Side-chain replacements in a nanobody modelled against ThiS

A glutamate on one strand of the thiamine biosynthesis protein ThiS, from the FCB group, gathers hydrogen bonds from the CDR2 loop of the starting nanobody. Nearby, CDR3 runs along the edge of another target strand, backbone to backbone. All structures and binding changes described here are computational predictions, not experimental observations.

Target sequence: MQIVVNGAARTVAAGQTVAELVTALQLEPRHVAVELNREVLPRSAYADQVLAEGDAIELVTLVGGG

Starting nanobody: QVQLVESGGGSVQAGGSLRLSCAASGSTISSYVTAWFRQAPGKGREGVAVITSRGHTTDAVKGRFTISQDNAKNTLYLQMNSLKPEDTAMYYCAAKEREDGDIIILDDDDFAYWGQGTQVTVSS

Modelled complex:
Amino acid sequence: MQIVVNGAARTVAAGQTVAELVTALQLEPRHVAVELNREVLPRSAYADQVLAEGDAIELVTLVGGG
Amino acid sequence: QVQLVESGGGSVQAGGSLRLSCAASGSTISSYVTAWFRQAPGKGREGVAVITSRGHTTDAVKGRFTISQDNAKNTLYLQMNSLKPEDTAMYYCAAKEREDGDIIILDDDDFAYWGQGTQVTVSS
């Protein structure tokens, strides 16, 4: 199924969570902020939030790292 | 070629509040990812807050600082509450162009446009 990550289309498996997406992008969850459909998703909810068709995800890394 | 000018800095006692403004000209601020950074004496410039669709703050200022943007006034704001001496720094507003697929990093190397800074001094 398809989602949008920072304005770019991405194919994900059915049942994939936000936590799994963050890991797949090689990002550190402790350093990332997530918006789901233009609302902040708290870090405590990443593991329980299942991605849906057409979800818009915005990722921001709040601690620098190259 | 957006130009950014900060204002609203000053001296305040610990526990106090300040509101910083960043007036943008030359381009519409809503076309950019915008952020606040700060640089304490003898230290590197560090990210404080960034706004995409929502404001996000670093852990050091979470719950105390709020980033916001008034597109009609073409102005970025930082509301700073419960100020601590550790918040003493030169504060800069910054912007970068939005690009599809770009994961935003709140790091000074990631931002292209900068103001001159406004000093915030928090005394005990």

Numbering is sequential along each chain and follows no antibody scheme. Replacements are always in the binder, and the residues they contact are the target's. Each design is made from and compared with the baseline, the best design so far, initially the starting nanobody.

The first design is R54K+G101A+I104N. R54 lies against target E35 and V40, forms a salt bridge with E39 and hydrogen-bonds to the R38 backbone, while G101 and I104 pair with the backbones of N6 and T61. Computed binding goes down. K54 loses the salt bridge and the R38 bond, and N104 puts a polar amide against hydrophobic V60, though it bonds to E58. The individual effects cannot be separated.

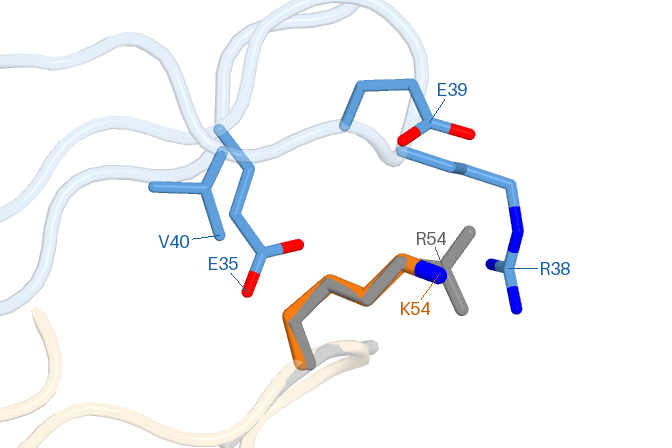
R54K with target E35, R38, E39 and V40; in close-ups the old side chain is gray, the new one orange and target residues blue. The close-ups each come from a single predicted structure, whose polar contacts are dashed; the text goes by what most predictions agree on, which may be fewer bonds.

In V50E+E99H+D100S, the original residues graze target V60 and L62 (V50), brush N6 (E99) and rest on G7 (D100). The result is a large predicted loss, with no reliable placement of the binder. A carboxylate beside hydrophobic V60 and L62 is a plausible cause, although it is not tested alone here.

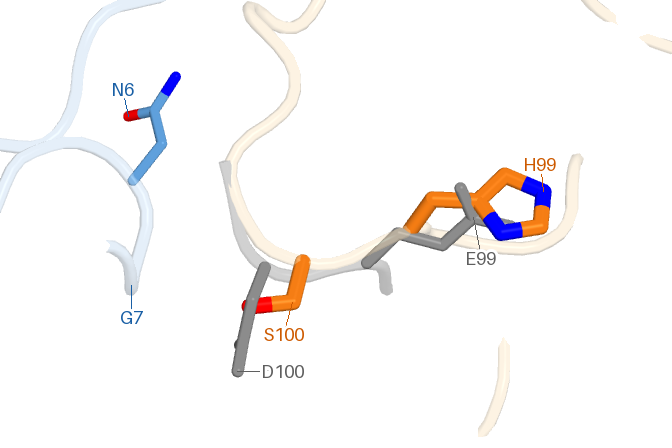
D100S and E99H with target N6 and G7.

D100R reverses the charge of the CDR3 residue resting on target G7. Computed binding is about the same. The arginine keeps that contact and adds a hydrogen bond to the G7 backbone, without evident benefit. The aspartate stays.

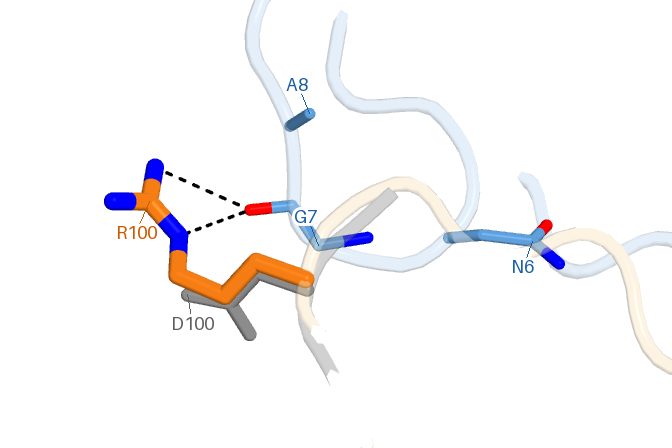
D100R with target N6, G7 and A8.

V50F+S53Y+G101S enlarges three small residues: V50 near target V60 and L62, S53 bonded to E35 and touching R38, and G101 paired with N6. This design is predicted to bind far worse. No dependable complex emerges, so crowding is only a guess.

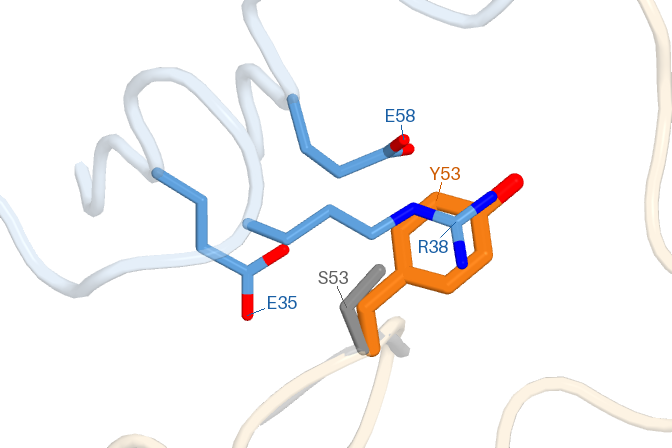
S53Y with target E35, R38 and E58.

R54L+D102Y+I103V replaces the salt-bridge partner of target E39, a residue whose backbone bonds to N6, and one lying against L59. The combination is computed to be unfavorable. L54 keeps its backbone bond to E35 but loses the salt bridge, Y102 loses the N6 bond, and V103 touches L27 as well as L59. Binder R98 gains a salt bridge to target E58, but no single change can be assigned the outcome.

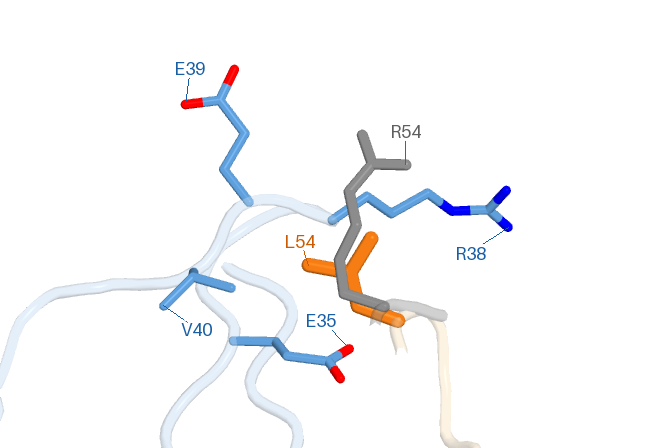
R54L with target E35, R38, E39 and V40.

T52V exchanges a hydroxyl for a methyl group in a CDR2 residue that hydrogen-bonds to target E35 and touches E58. Computed binding goes up, and this design becomes the baseline. Valine sits against E35, E58 and V60. Nonpolar contact with V60 and the glutamate side-chain carbons probably outweighs the lost bond, especially as binder S53 and H56 still bond to E35.

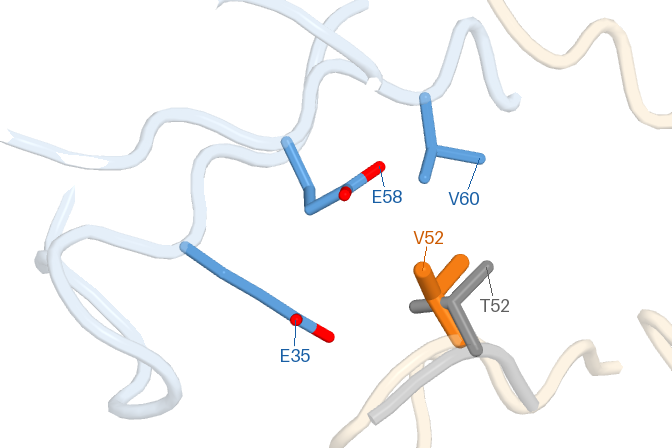
T52V with target E35, E58 and V60.

G101D adds a side chain to the glycine paired with the backbone of target N6. The replacement is expected to reduce affinity. D101 keeps the bond and adds contact with A8, so the contacts alone do not explain the loss. The loop may need a backbone shape that glycine adopts most easily.

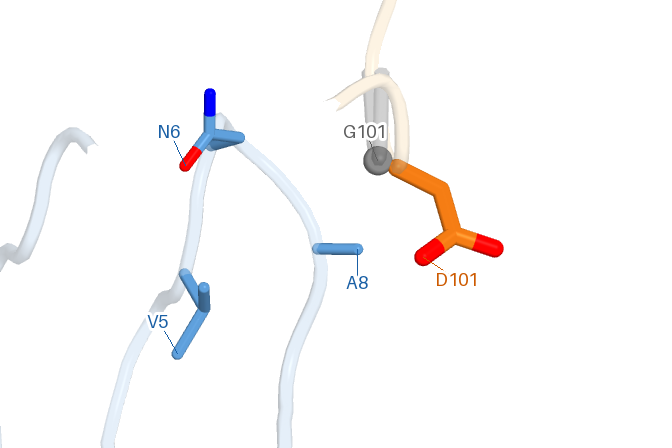
G101D with target V5, N6 and A8.

I103V+I104V+D109G shortens the isoleucines lying on target L59 and V60 and removes an aspartate with no lasting target contact. A predicted loss follows. Both valines keep these side-chain partners, but position 104 loses the backbone bond it makes to L59 in the baseline, and binder V52 leaves E35. Looser packing is possible, though an effect of G109 on the loop cannot be excluded.

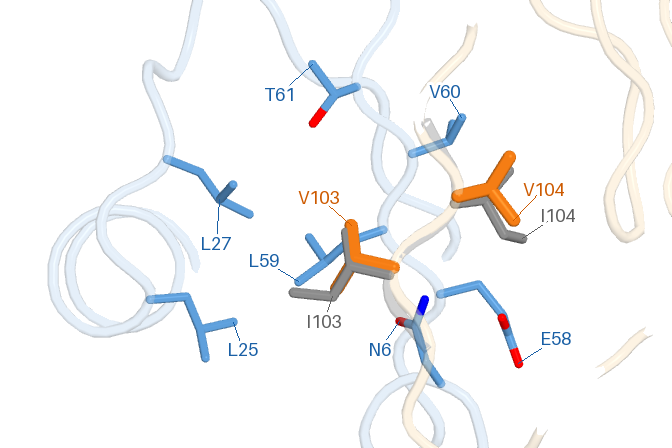
I104V and I103V with target N6, L25, L27, E58, L59, V60 and T61.

E99P replaces a CDR3 glutamate that only skims target N6. The design is predicted to bind better and becomes the baseline, retaining V52. P99 merely brushes N6 and G7, and binder D100 no longer rests on G7. With no substantial new contact, the benefit may come from proline holding the loop in a suitable shape.

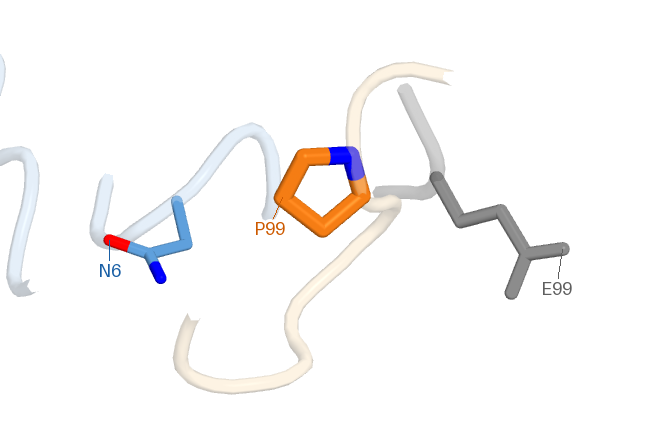
E99P with target N6.

In S53Q+H56Y+D102T, the original S53 and H56 both hydrogen-bond to target E35, H56 also touches A33 and L62, and the D102 backbone bonds to N6. Computed binding goes down sharply. Q53 loses the side-chain bond to E35 and the R38 contact, Y56 keeps an E35 bond and extends to V40 and V60, and T102 keeps the N6 bond. The larger residues may fit poorly around E35, but neither is tested alone.

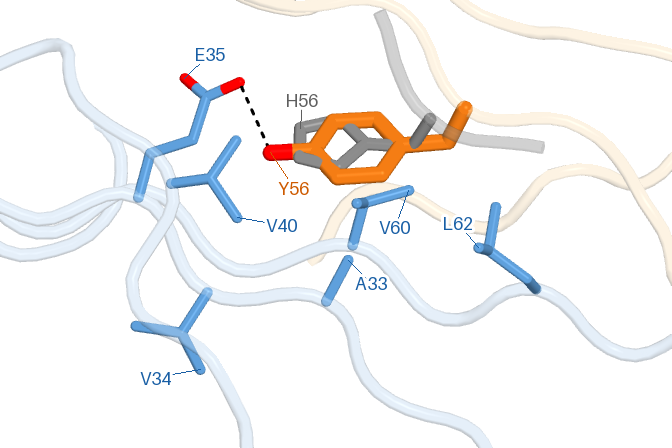
H56Y with target A33, V34, E35, V40, V60 and L62.

D100R returns on the baseline containing P99, where the aspartate only grazes target N6, G7 and A8. Predicted binding is again essentially unchanged. R100 skims N6 and A8, suggesting a peripheral position indifferent to the sign of its charge. The baseline stands.

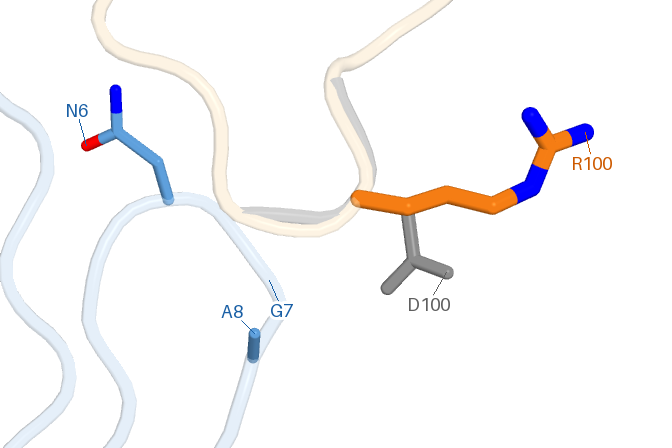
D100R with target N6, G7 and A8.

V50D changes only the valine lightly touching target V60 and L62. It is computed to be strongly unfavorable, and the binder has no trustworthy placement. As suspected for glutamate, a carboxylate here would probably shed water without finding a partner. Even a position with little contact can restrict the choice of side chain.

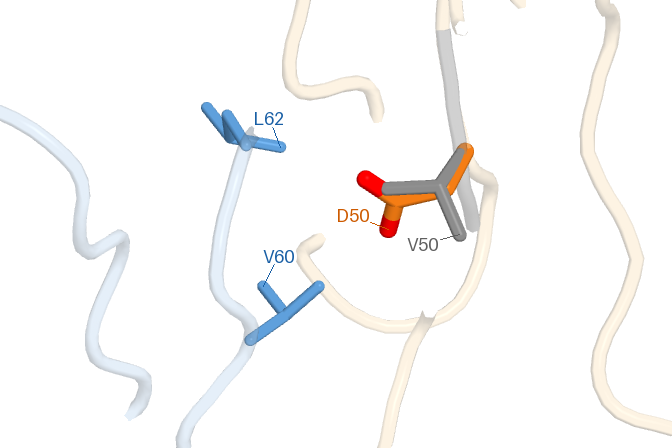
V50D, laid onto the baseline's pose, with target V60 and L62.

S53R+R54L+G55P alters a stretch of CDR2 in which S53 bonds to target E35, R54 forms the E39 salt bridge, and G55 has no stable contact. There is a predicted gain, and all three replacements join V52 and P99 in the baseline. R53 forms a salt bridge with E58, despite approaching positively charged R38. L54 lies against E35, R38, E39 and V40, and both residues keep their backbone bonds to E35. P55 may stiffen the loop. Since R54L also appeared in a predicted loss, the credit belongs to the combination.

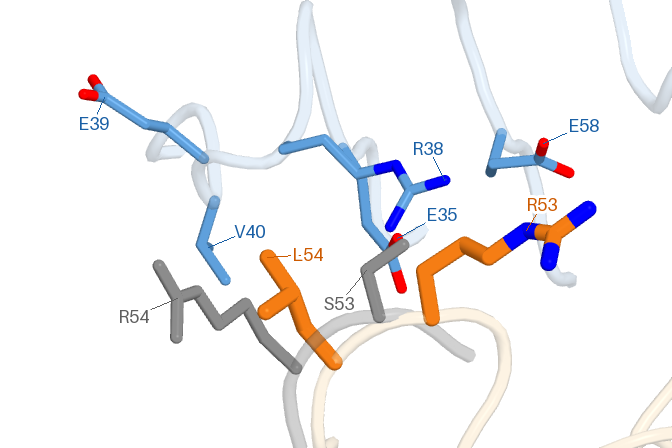
R54L and S53R with target E35, R38, E39, V40 and E58.

V50I+I103L+I104V varies the aliphatic residues facing target V60 and L62 (V50), L27 and L59 (I103), and V60 (I104). Computed binding hardly moves, and the baseline is kept. I50 now rests on V60, L103 keeps L27 but leaves L59, and V104 retains V60 and its backbone bond to T61. These conservative changes may each be tolerated, or may offset one another.

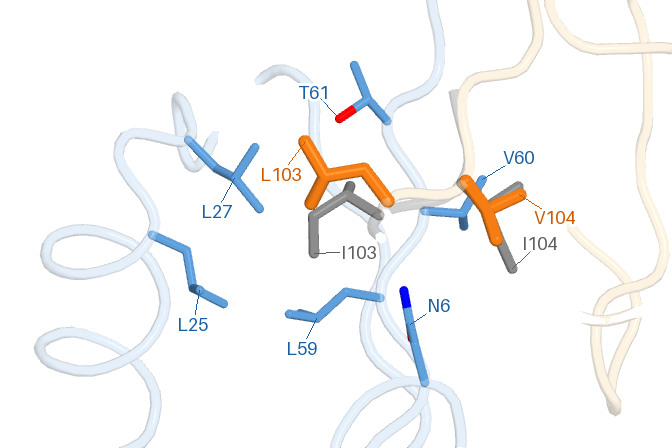
I104V and I103L with target N6, L25, L27, L59, V60 and T61.

G101R places a long, charged side chain at the glycine bonded to target N6. It is expected to reduce affinity greatly. The backbone bond disappears and R101 only brushes N6 and A8. New contacts elsewhere, including a salt bridge from binder D59 to target R43, do not compensate. As with aspartate, the side chain probably disturbs a loop shape suited to glycine.

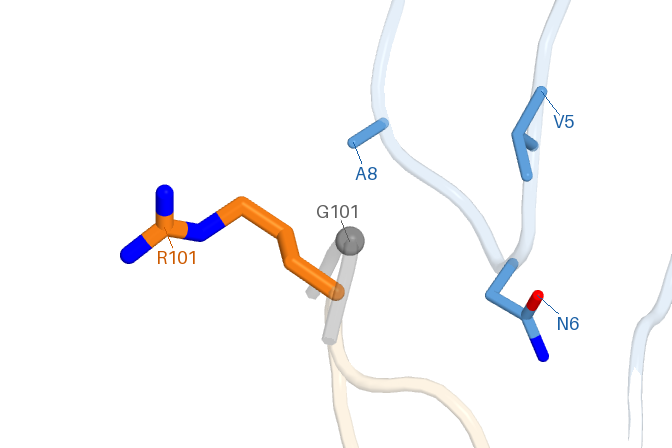
G101R with target V5, N6 and A8.

D59N+P99L+G101D replaces a binder aspartate with no persistent contact, the proline skimming target N6 and G7, and the glycine paired with N6. This design is predicted to bind much worse. N59 stays clear of the target, L99 grazes N6, and D101 keeps its bond and touches A8. G101D alone was already a predicted loss, and removing the proline may add to it.

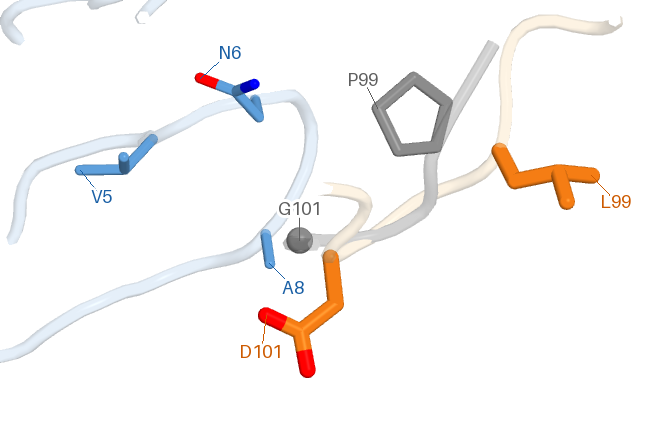
G101D and P99L with target V5, N6 and A8.

I104Y puts an aromatic ring in place of the isoleucine that lies on target V60 and pairs with the T61 backbone. The outcome is a large predicted loss. Y104 keeps both interactions, so the contacts offer no explanation; the ring may be too bulky for this space.

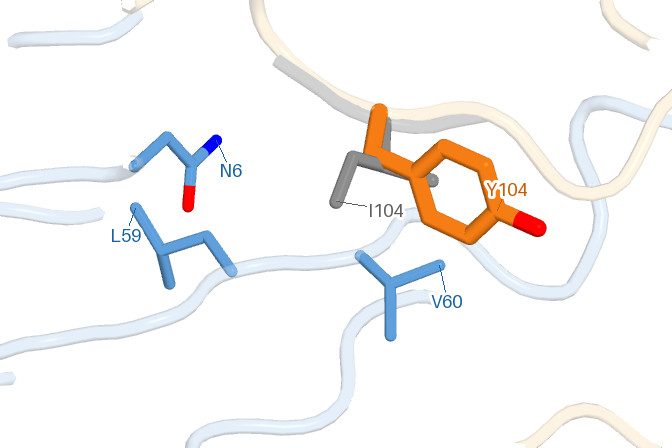
I104Y with target N6, L59 and V60.

The best design overall is T52V+S53R+R54L+G55P+E99P. It is predicted to bind far better than the starting nanobody, with a confidently modelled interface.

Final nanobody: QVQLVESGGGSVQAGGSLRLSCAASGSTISSYVTAWFRQAPGKGREGVAVIVRLPHTTDAVKGRFTISQDNAKNTLYLQMNSLKPEDTAMYYCAAKERPDGDIIILDDDDFAYWGQGTQVTVSS

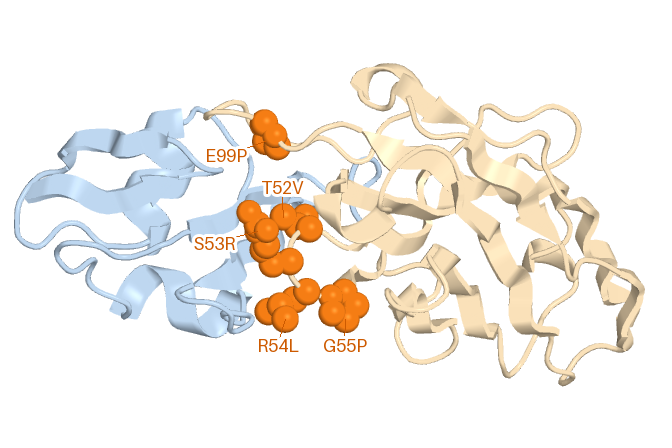
The whole final complex, with the target pale blue, the binder pale orange and side chains that differ from the start as orange spheres.

The predictions favor a binder that surrounds target E35 with CDR2 and pairs CDR3 with the target backbone. In CDR2, binder H56 and the backbones of 53 and 54 supply hydrogen bonds to E35, and position 52 prefers valine to threonine beside target V60. Arginine at 53, reaching target E58, is favored together with leucine at 54 and proline at 55. In CDR3, the predictions favor proline at 99 and glycine at 101, with the backbones of 101 and 102 bonded to target N6 and those of 104 and 106 to T61. Aliphatic side chains at 103, 104 and 106 cover target L27, L59, V60 and L62, while binder position 100 accepts either charge.

The predictions argue against an acidic residue at binder position 50, tyrosine at 104 and any replacement of G101, since every design changing that glycine is a computed loss. An added contact or hydrogen bond does not by itself bring a predicted gain against this target.